# Swapping residues in a nanobody against a Nocardia CSD protein

The target is a CSD domain-containing protein from Nocardia.

Target sequence: MKTGIVAWYDVKLGYGFIARGAGEKDLFVHFSGLADRDARIPVAGDAVVFDIEVGLRGPKAVNARILAGPGGEPQPAAVPERR

Starting nanobody, numbered sequentially along the chain: QVQLQESGGGLVQAGGSLRLSCAASGTTVSSNTFGWYRQAPGKERELVAGIIRGGVTFYADSVKGRFTISRDNAKNTVYLQMNSLKPEDTAVYYCAVFVRDPGNPRRLIRYWGQGTQVTVSS

Here is the predicted structure of the unmutated complex.
Amino acid sequence: MKTGIVAWYDVKLGYGFIARGAGEKDLFVHFSGLADRDARIPVAGDAVVFDIEVGLRGPKAVNARILAGPGGEPQPAAVPERR
Amino acid sequence: QVQLQESGGGLVQAGGSLRLSCAASGTTVSSNTFGWYRQAPGKERELVAGIIRGGVTFYADSVKGRFTISRDNAKNTVYLQMNSLKPEDTAVYYCAVFVRDPGNPRRLIRYWGQGTQVTVSS
């Protein structure tokens, strides 16, 4: 299991990329690779945990879950911690 | 221009402690996500701890309970307190900041410090 920071995620495209270490390409993550698709949509800056699956088109994140994150900026629909 | 300067590395015996510092300029520690990465010889650079701009922290499983990331907004500095160090923690430690790409604001880009060596002897 790996940890990374979402570099960007586009809700209209249904995918984005997770930033990893230096010298590593950003890791592709598709909507279907999110472990809880009914949780909030990832945004840039979210910390995520995930596994890596290697397919014909290269590595991708699977079972990705948000650990913590800014929730977007500005966030008109942001969900506060207790509100 | 964003610049990060790490310090605080060194040689320490197993079970010891070190505190790393990452002084930032050209960006603010309260406004951006910071991460500490490490890279051992022949291995990939891995994220071990981070603090997001809201102040929430996260850790890789390998360092949970031993490492603590924090920040001092007045000094514009991020810290990594490393306790109970093991030889397996030997690596160059890098600070990174994730800032919005001005050419594509939906996207973050990374800036790195120069790294600081941590060597844990048995």

All structures and outcomes here are computed rather than measured, with each effect judged by comparing predicted interfaces.

## 1. Candidate I52L/R100Y/R106G

I52L/R100Y/R106G comes out far ahead of the starting design in the prediction. In CDR2, I52 rested on target A68 and G69, whereas leucine reaches A47, A68 and P70, a nonpolar patch suited to an aliphatic side chain. In CDR3, R100 only grazed target A44, while tyrosine packs there and hydrogen-bonds to its backbone. R106G gives up a salt bridge with target D10.

Elsewhere, binder R53 gains a backbone hydrogen bond with target P70, and binder E44 trades a like-charged neighbor, target E24, for a salt bridge with R20. No swap can take sole credit, and all three enter the baseline.

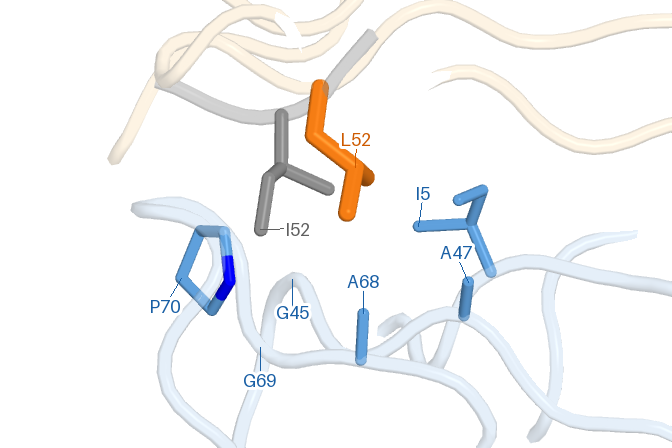
I52L near target A47, A68, G69 and P70, with the old side chain gray, the new one orange and target residues blue. In every panel, a dashed line is a polar contact in that particular model; a bond that most other predictions lack is treated as absent in the text.

## 2. Candidate G54R

G54R, in CDR2, is predicted to impair binding. Arginine keeps glycine's backbone hydrogen bond with target P70 and adds packing on G71, but binder E44 again sits near target E24. That repulsion may outweigh the extra contact. The baseline keeps glycine.

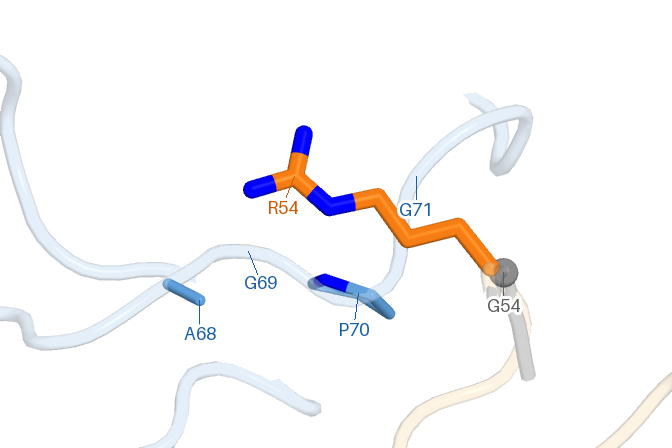
G54R beside target P70 and G71.

## 3. Candidate G54W

With G54W, the prediction falls behind the baseline. Tryptophan lies against target G69 and P70, but binder positions 53 and 54 lose their backbone hydrogen bonds to P70, and binder L52 leaves target A47. The E44 repulsion also returns. Since arginine did not help either, this turn may prefer glycine's small size and flexibility.

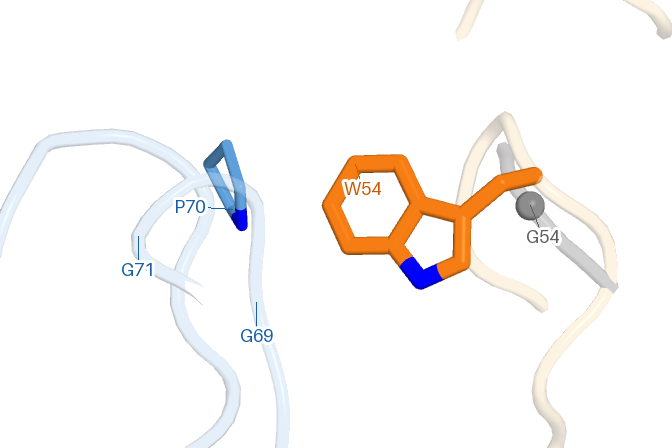
G54W beside target G69, P70 and G71.

## 4. Candidate F58G/Y100F

F58G/Y100F comes out far behind in the prediction. In the baseline, CDR2's F58 covers target I5 and A47, and Y100 hydrogen-bonds to target A44. The swaps remove the first ring and the second's hydroxyl. Either loss could matter, but the complex is too uncertain to show new contacts.

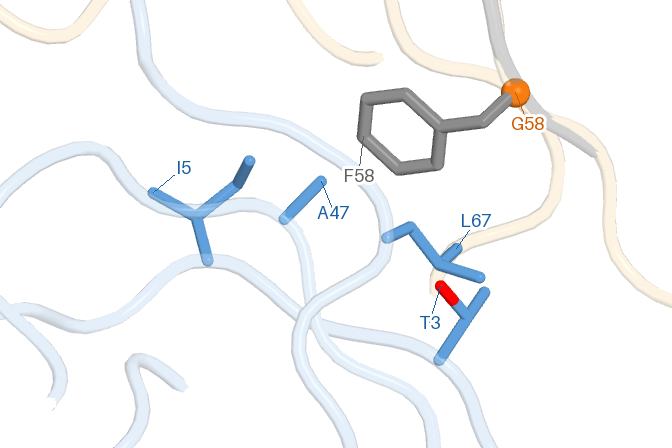
F58G laid onto the baseline pose, near target T3, I5 and A47.

## 5. Candidate L52F/F58W/Y100M

Predicted binding is greatly impaired by L52F/F58W/Y100M, and no reliable arrangement emerges. Binder L52 and F58 both touch target A47, so enlarging them together may crowd that spot. Methionine also lacks the hydroxyl that Y100 can offer the target backbone.

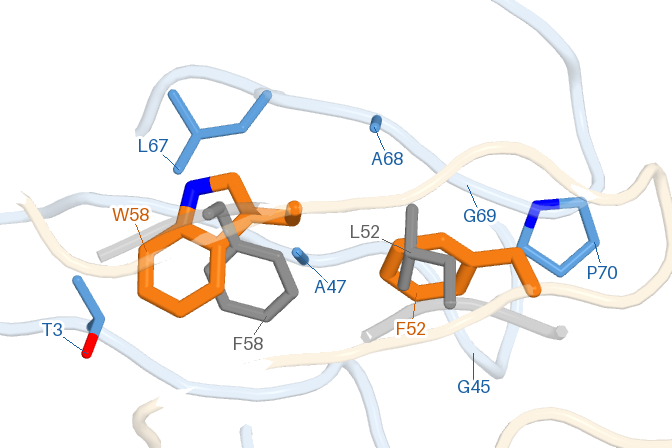
L52F/F58W near target T3, A47, A68 and P70.

## 6. Candidate F58Y/F98L/R110I

F58Y/F98L/R110I lands far behind in the prediction, without a dependable binding mode. Binder F58 and CDR3's F98 both rest on target I5, and here one gains a polar group while the other shrinks. Isoleucine also cannot replace the salt bridge from binder R110 to target D26. These effects cannot be separated.

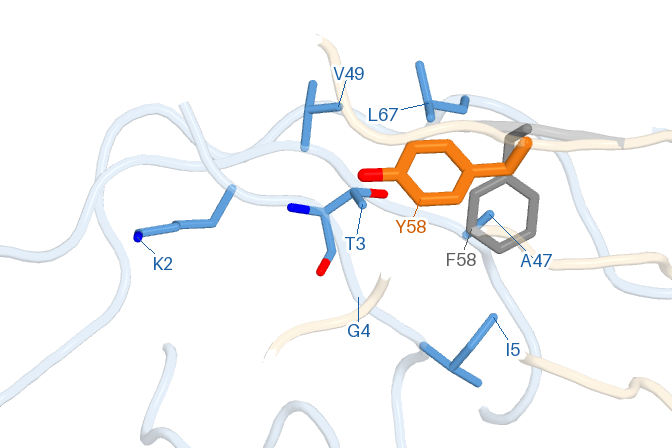
F58Y laid onto the baseline pose, near target T3, I5 and A47.

## 7. Candidate F58Q/R110K

F58Q/R110K is predicted to impair binding severely, and the nanobody's placement becomes uncertain. Lysine preserves the charge that paired with target D26, while glutamine puts a polar amide where a ring covered target I5 and A47. Chemistry makes F58Q the likelier cause, though it is not isolated.

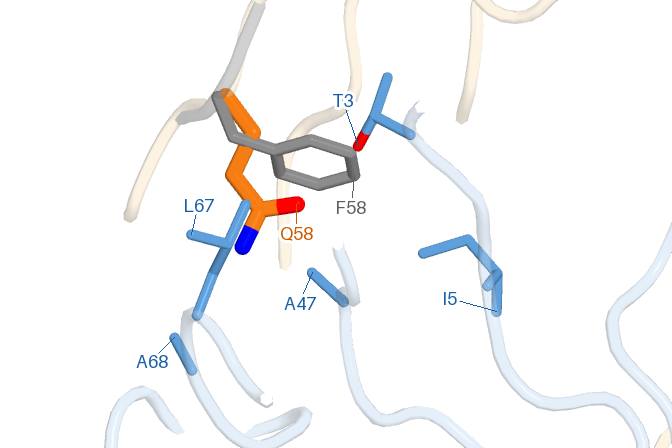
F58Q laid onto the baseline pose, near target I5, A47 and L67.

## 8. Candidate L52E/F58Q

The prediction puts L52E/F58Q far behind and offers no trustworthy complex. Both original side chains covered nonpolar target surface around A47. Burying a carboxylate and an amide there would probably mean shedding water with little in return.

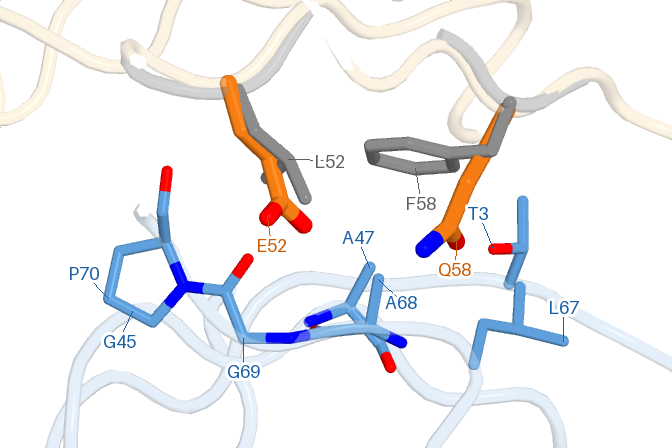
L52E/F58Q laid onto the baseline pose, near target A47, A68 and P70.

## 9. Candidate V56L/G106L/R107L

V56L/G106L/R107L also finishes far behind in the prediction, with its docking unresolved. In the baseline, binder V56 touches target G72, G106 skims A7, W8 and A44, and R107 lies against W8. The leucines may crowd the first two sites or lose arginine's favorable fit to an aromatic ring.

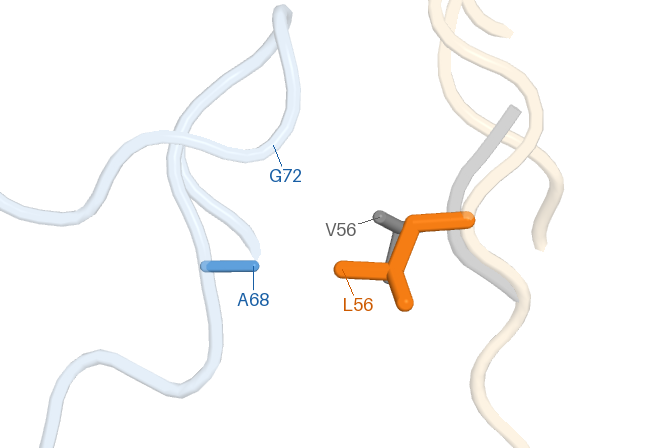
V56L laid onto the baseline pose, near target A68 and G72.

## 10. Candidate Y100W

Y100W is predicted to impair binding. Tryptophan still packs on target A44 but loses tyrosine's hydrogen bond to that backbone. Binder R53 also loses its bond to target P70, and binder E44 moves near target E24. An aromatic ring alone seems insufficient here, so tyrosine stays.

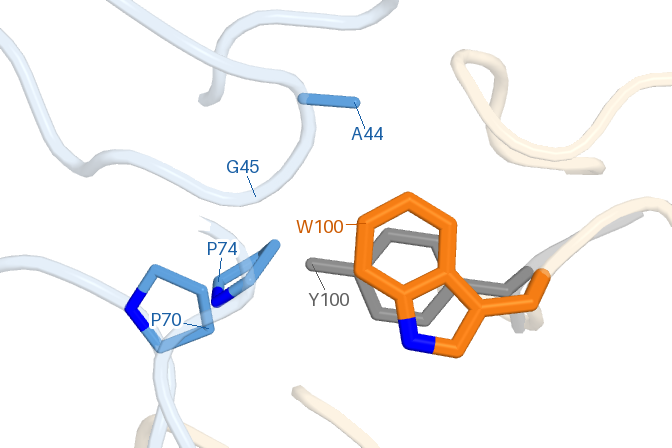
Y100W near target A44, G45 and P70.

## 11. Candidate L52F/G106W/R107V

For L52F/G106W/R107V, the prediction is far behind the baseline and too uncertain to read contacts from. Large rings replace the leucine on target A47, A68 and P70 and the glycine near A7, while valine shortens the side chain that met target W8. Crowding and lost reach are both plausible.

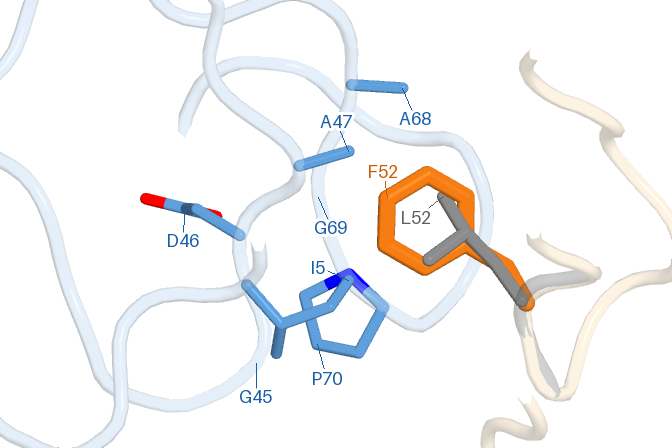
L52F laid onto the baseline pose, near target A47, A68 and P70.

## 12. Candidate R53H/Y59L

R53H/Y59L, both in CDR2, is predicted to impair binding sharply, leaving no convincing complex. Binder R53 bonded to target P70 through its backbone, which histidine could also do, and binder Y59 only brushed target T3. These contacts do not explain so large a drop.

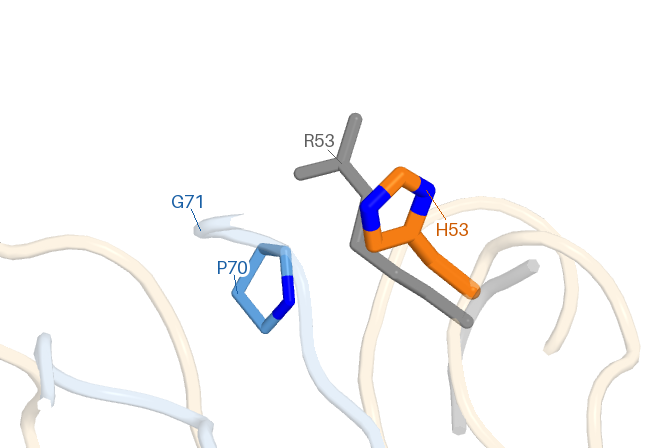
R53H beside target P70 and G71.

## 13. Candidate F58H

F58H alone comes out far behind in the prediction, with no settled placement. Histidine keeps a flat ring but is smaller and more polar, probably a poor cover for target I5 and A47. This isolates position 58 as sensitive, consistent with every earlier candidate that changed it.

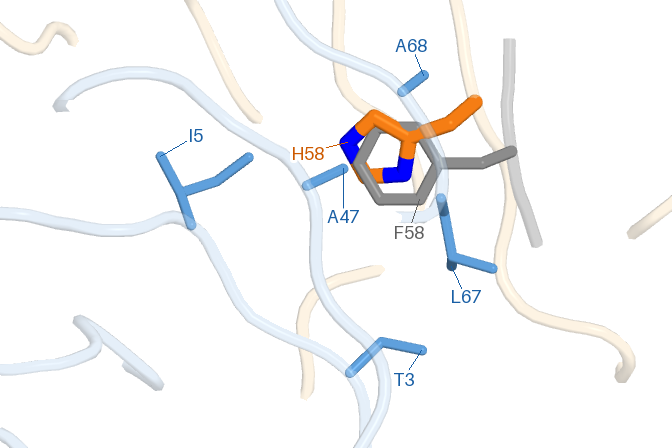
F58H near target T3, I5 and A47.

## 14. Candidate F34V

F34V, in CDR1, is predicted to improve binding. Neither residue steadily touches the target, so the effect is presumably indirect, perhaps through loop positioning. Neighboring T33 now packs on target I5, and binder E44 shifts its salt bridge from target R20 to K25, although binder L108 loses its backbone hydrogen bond with target A7. F34V joins the baseline.

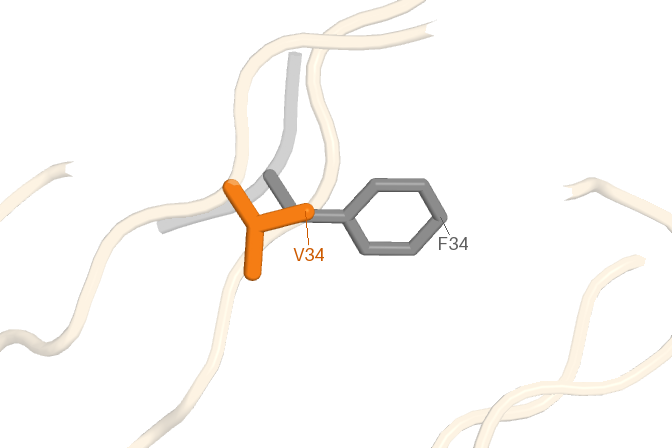
F34V, with no target residue close enough to draw.

## 15. Candidate V99P/R110S

V99P/R110S, both in CDR3, comes out ahead in the prediction. Binder R110 had packed on target A19, hydrogen-bonded to G21 and formed a salt bridge with D26. Serine makes no lasting contact, and position 99 makes none before or after.

However, binder L108 regains its backbone bond with target A7 and packs there, and framework L47 picks up target I5, while the bridge from binder E44 to target K25 disappears. Proline may steady the loop, but neither swap is isolated. Both carry forward, so the D26 salt bridge appears dispensable in this setting.

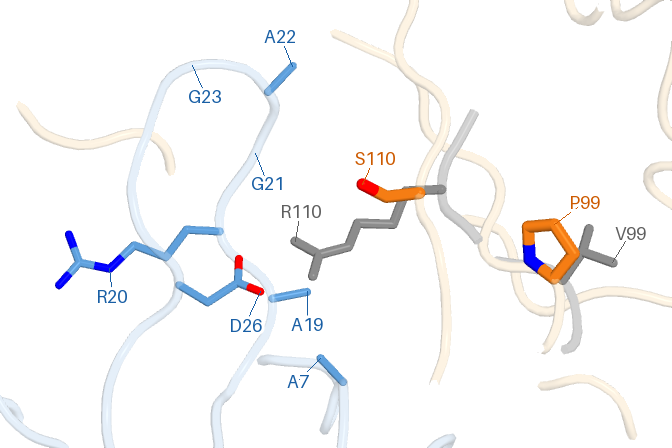
V99P/R110S near target A7, A19, G21 and D26.

## 16. Candidate Y59G/Y100N/R107K

Y59G/Y100N/R107K falls far behind the updated baseline in the prediction, and no pose can be trusted. Asparagine may be too short to reach the backbone of target A44, and lysine lacks arginine's flat guanidinium for meeting target W8. Glycine removes only a faint contact with target T3 but could loosen CDR2.

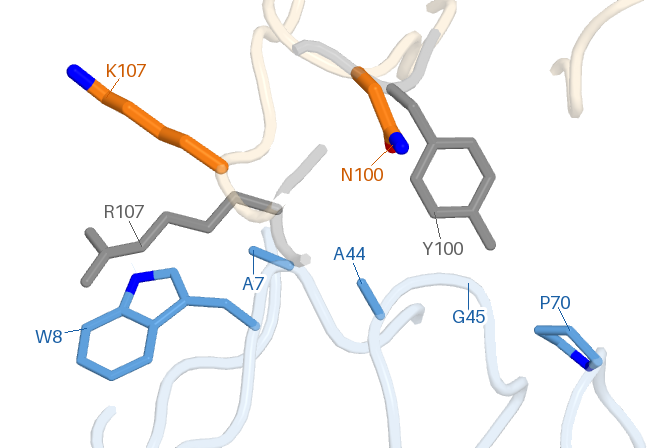
Y100N/R107K laid onto the baseline pose, near target W8 and A44.

## 17. Candidate L52F/Y100R/G106Q

L52F/Y100R/G106Q is predicted to impair binding greatly. Phenylalanine keeps target A68 and spreads over G69, P70 and G72, but leaves A47. Arginine at 100 loses the hydrogen bond to target A44, and glutamine at 106 only skims W8 and A44. Binder T33 also lets go of target I5. Extra contact along the target's loop apparently does not repay these losses.

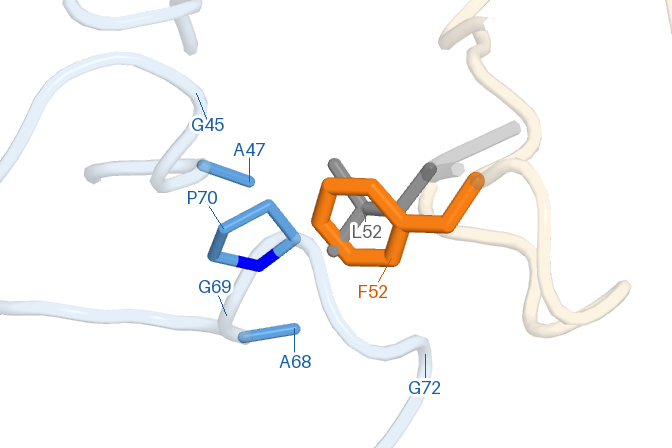
L52F near target A47, A68, P70 and G72.

## What the predictions favor

The best design is candidate 15, carrying F34V/I52L/V99P/R100Y/R106G/R110S. It comes out far ahead of the start in the prediction, with a moderately confident interface.

Final nanobody: QVQLQESGGGLVQAGGSLRLSCAASGTTVSSNTVGWYRQAPGKERELVAGILRGGVTFYADSVKGRFTISRDNAKNTVYLQMNSLKPEDTAVYYCAVFPYDPGNPGRLISYWGQGTQVTVSS

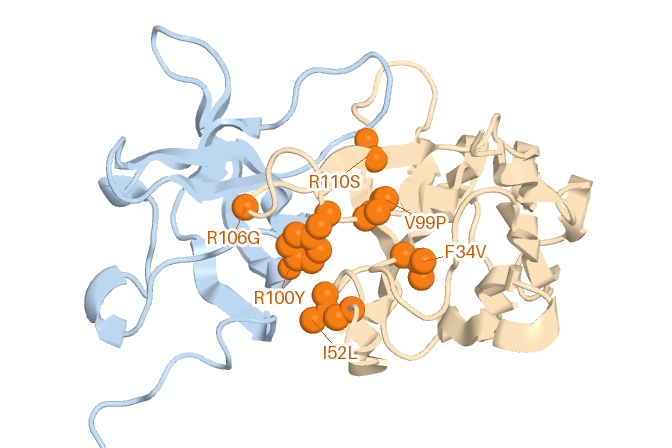
The whole final complex, with the target pale blue, the binder pale orange and side chains that differ from the start as orange spheres.

The predictions favor nonpolar cover over the target's strands. Binder T33, L47, F58 and F98 converge on target I5, while L52 covers A47 and A68. Phenylalanine at 58 has the clearest support, since every candidate replacing it falls far behind. Leucine at 52 is favored too, though it was only tested alongside other swaps.

In CDR3, the predictions favor tyrosine at 100 for its hydrogen bond to the backbone of target A44. The best design also keeps R107 against target W8, L108 pairing backbones with A7, and glycine at 106. From the framework, W112 packs on target R20 and G21, while E44 and E46 form salt bridges with target R20 and K2.

The changes to avoid are polar replacements at 58, large side chains at 54, and probably extra bulk at 52 or 106, along with poses that bring binder E44 near target E24. Salt bridges to target D10 and D26 appear expendable, and a swap away from the contact surface, such as F34V, can still improve predicted binding.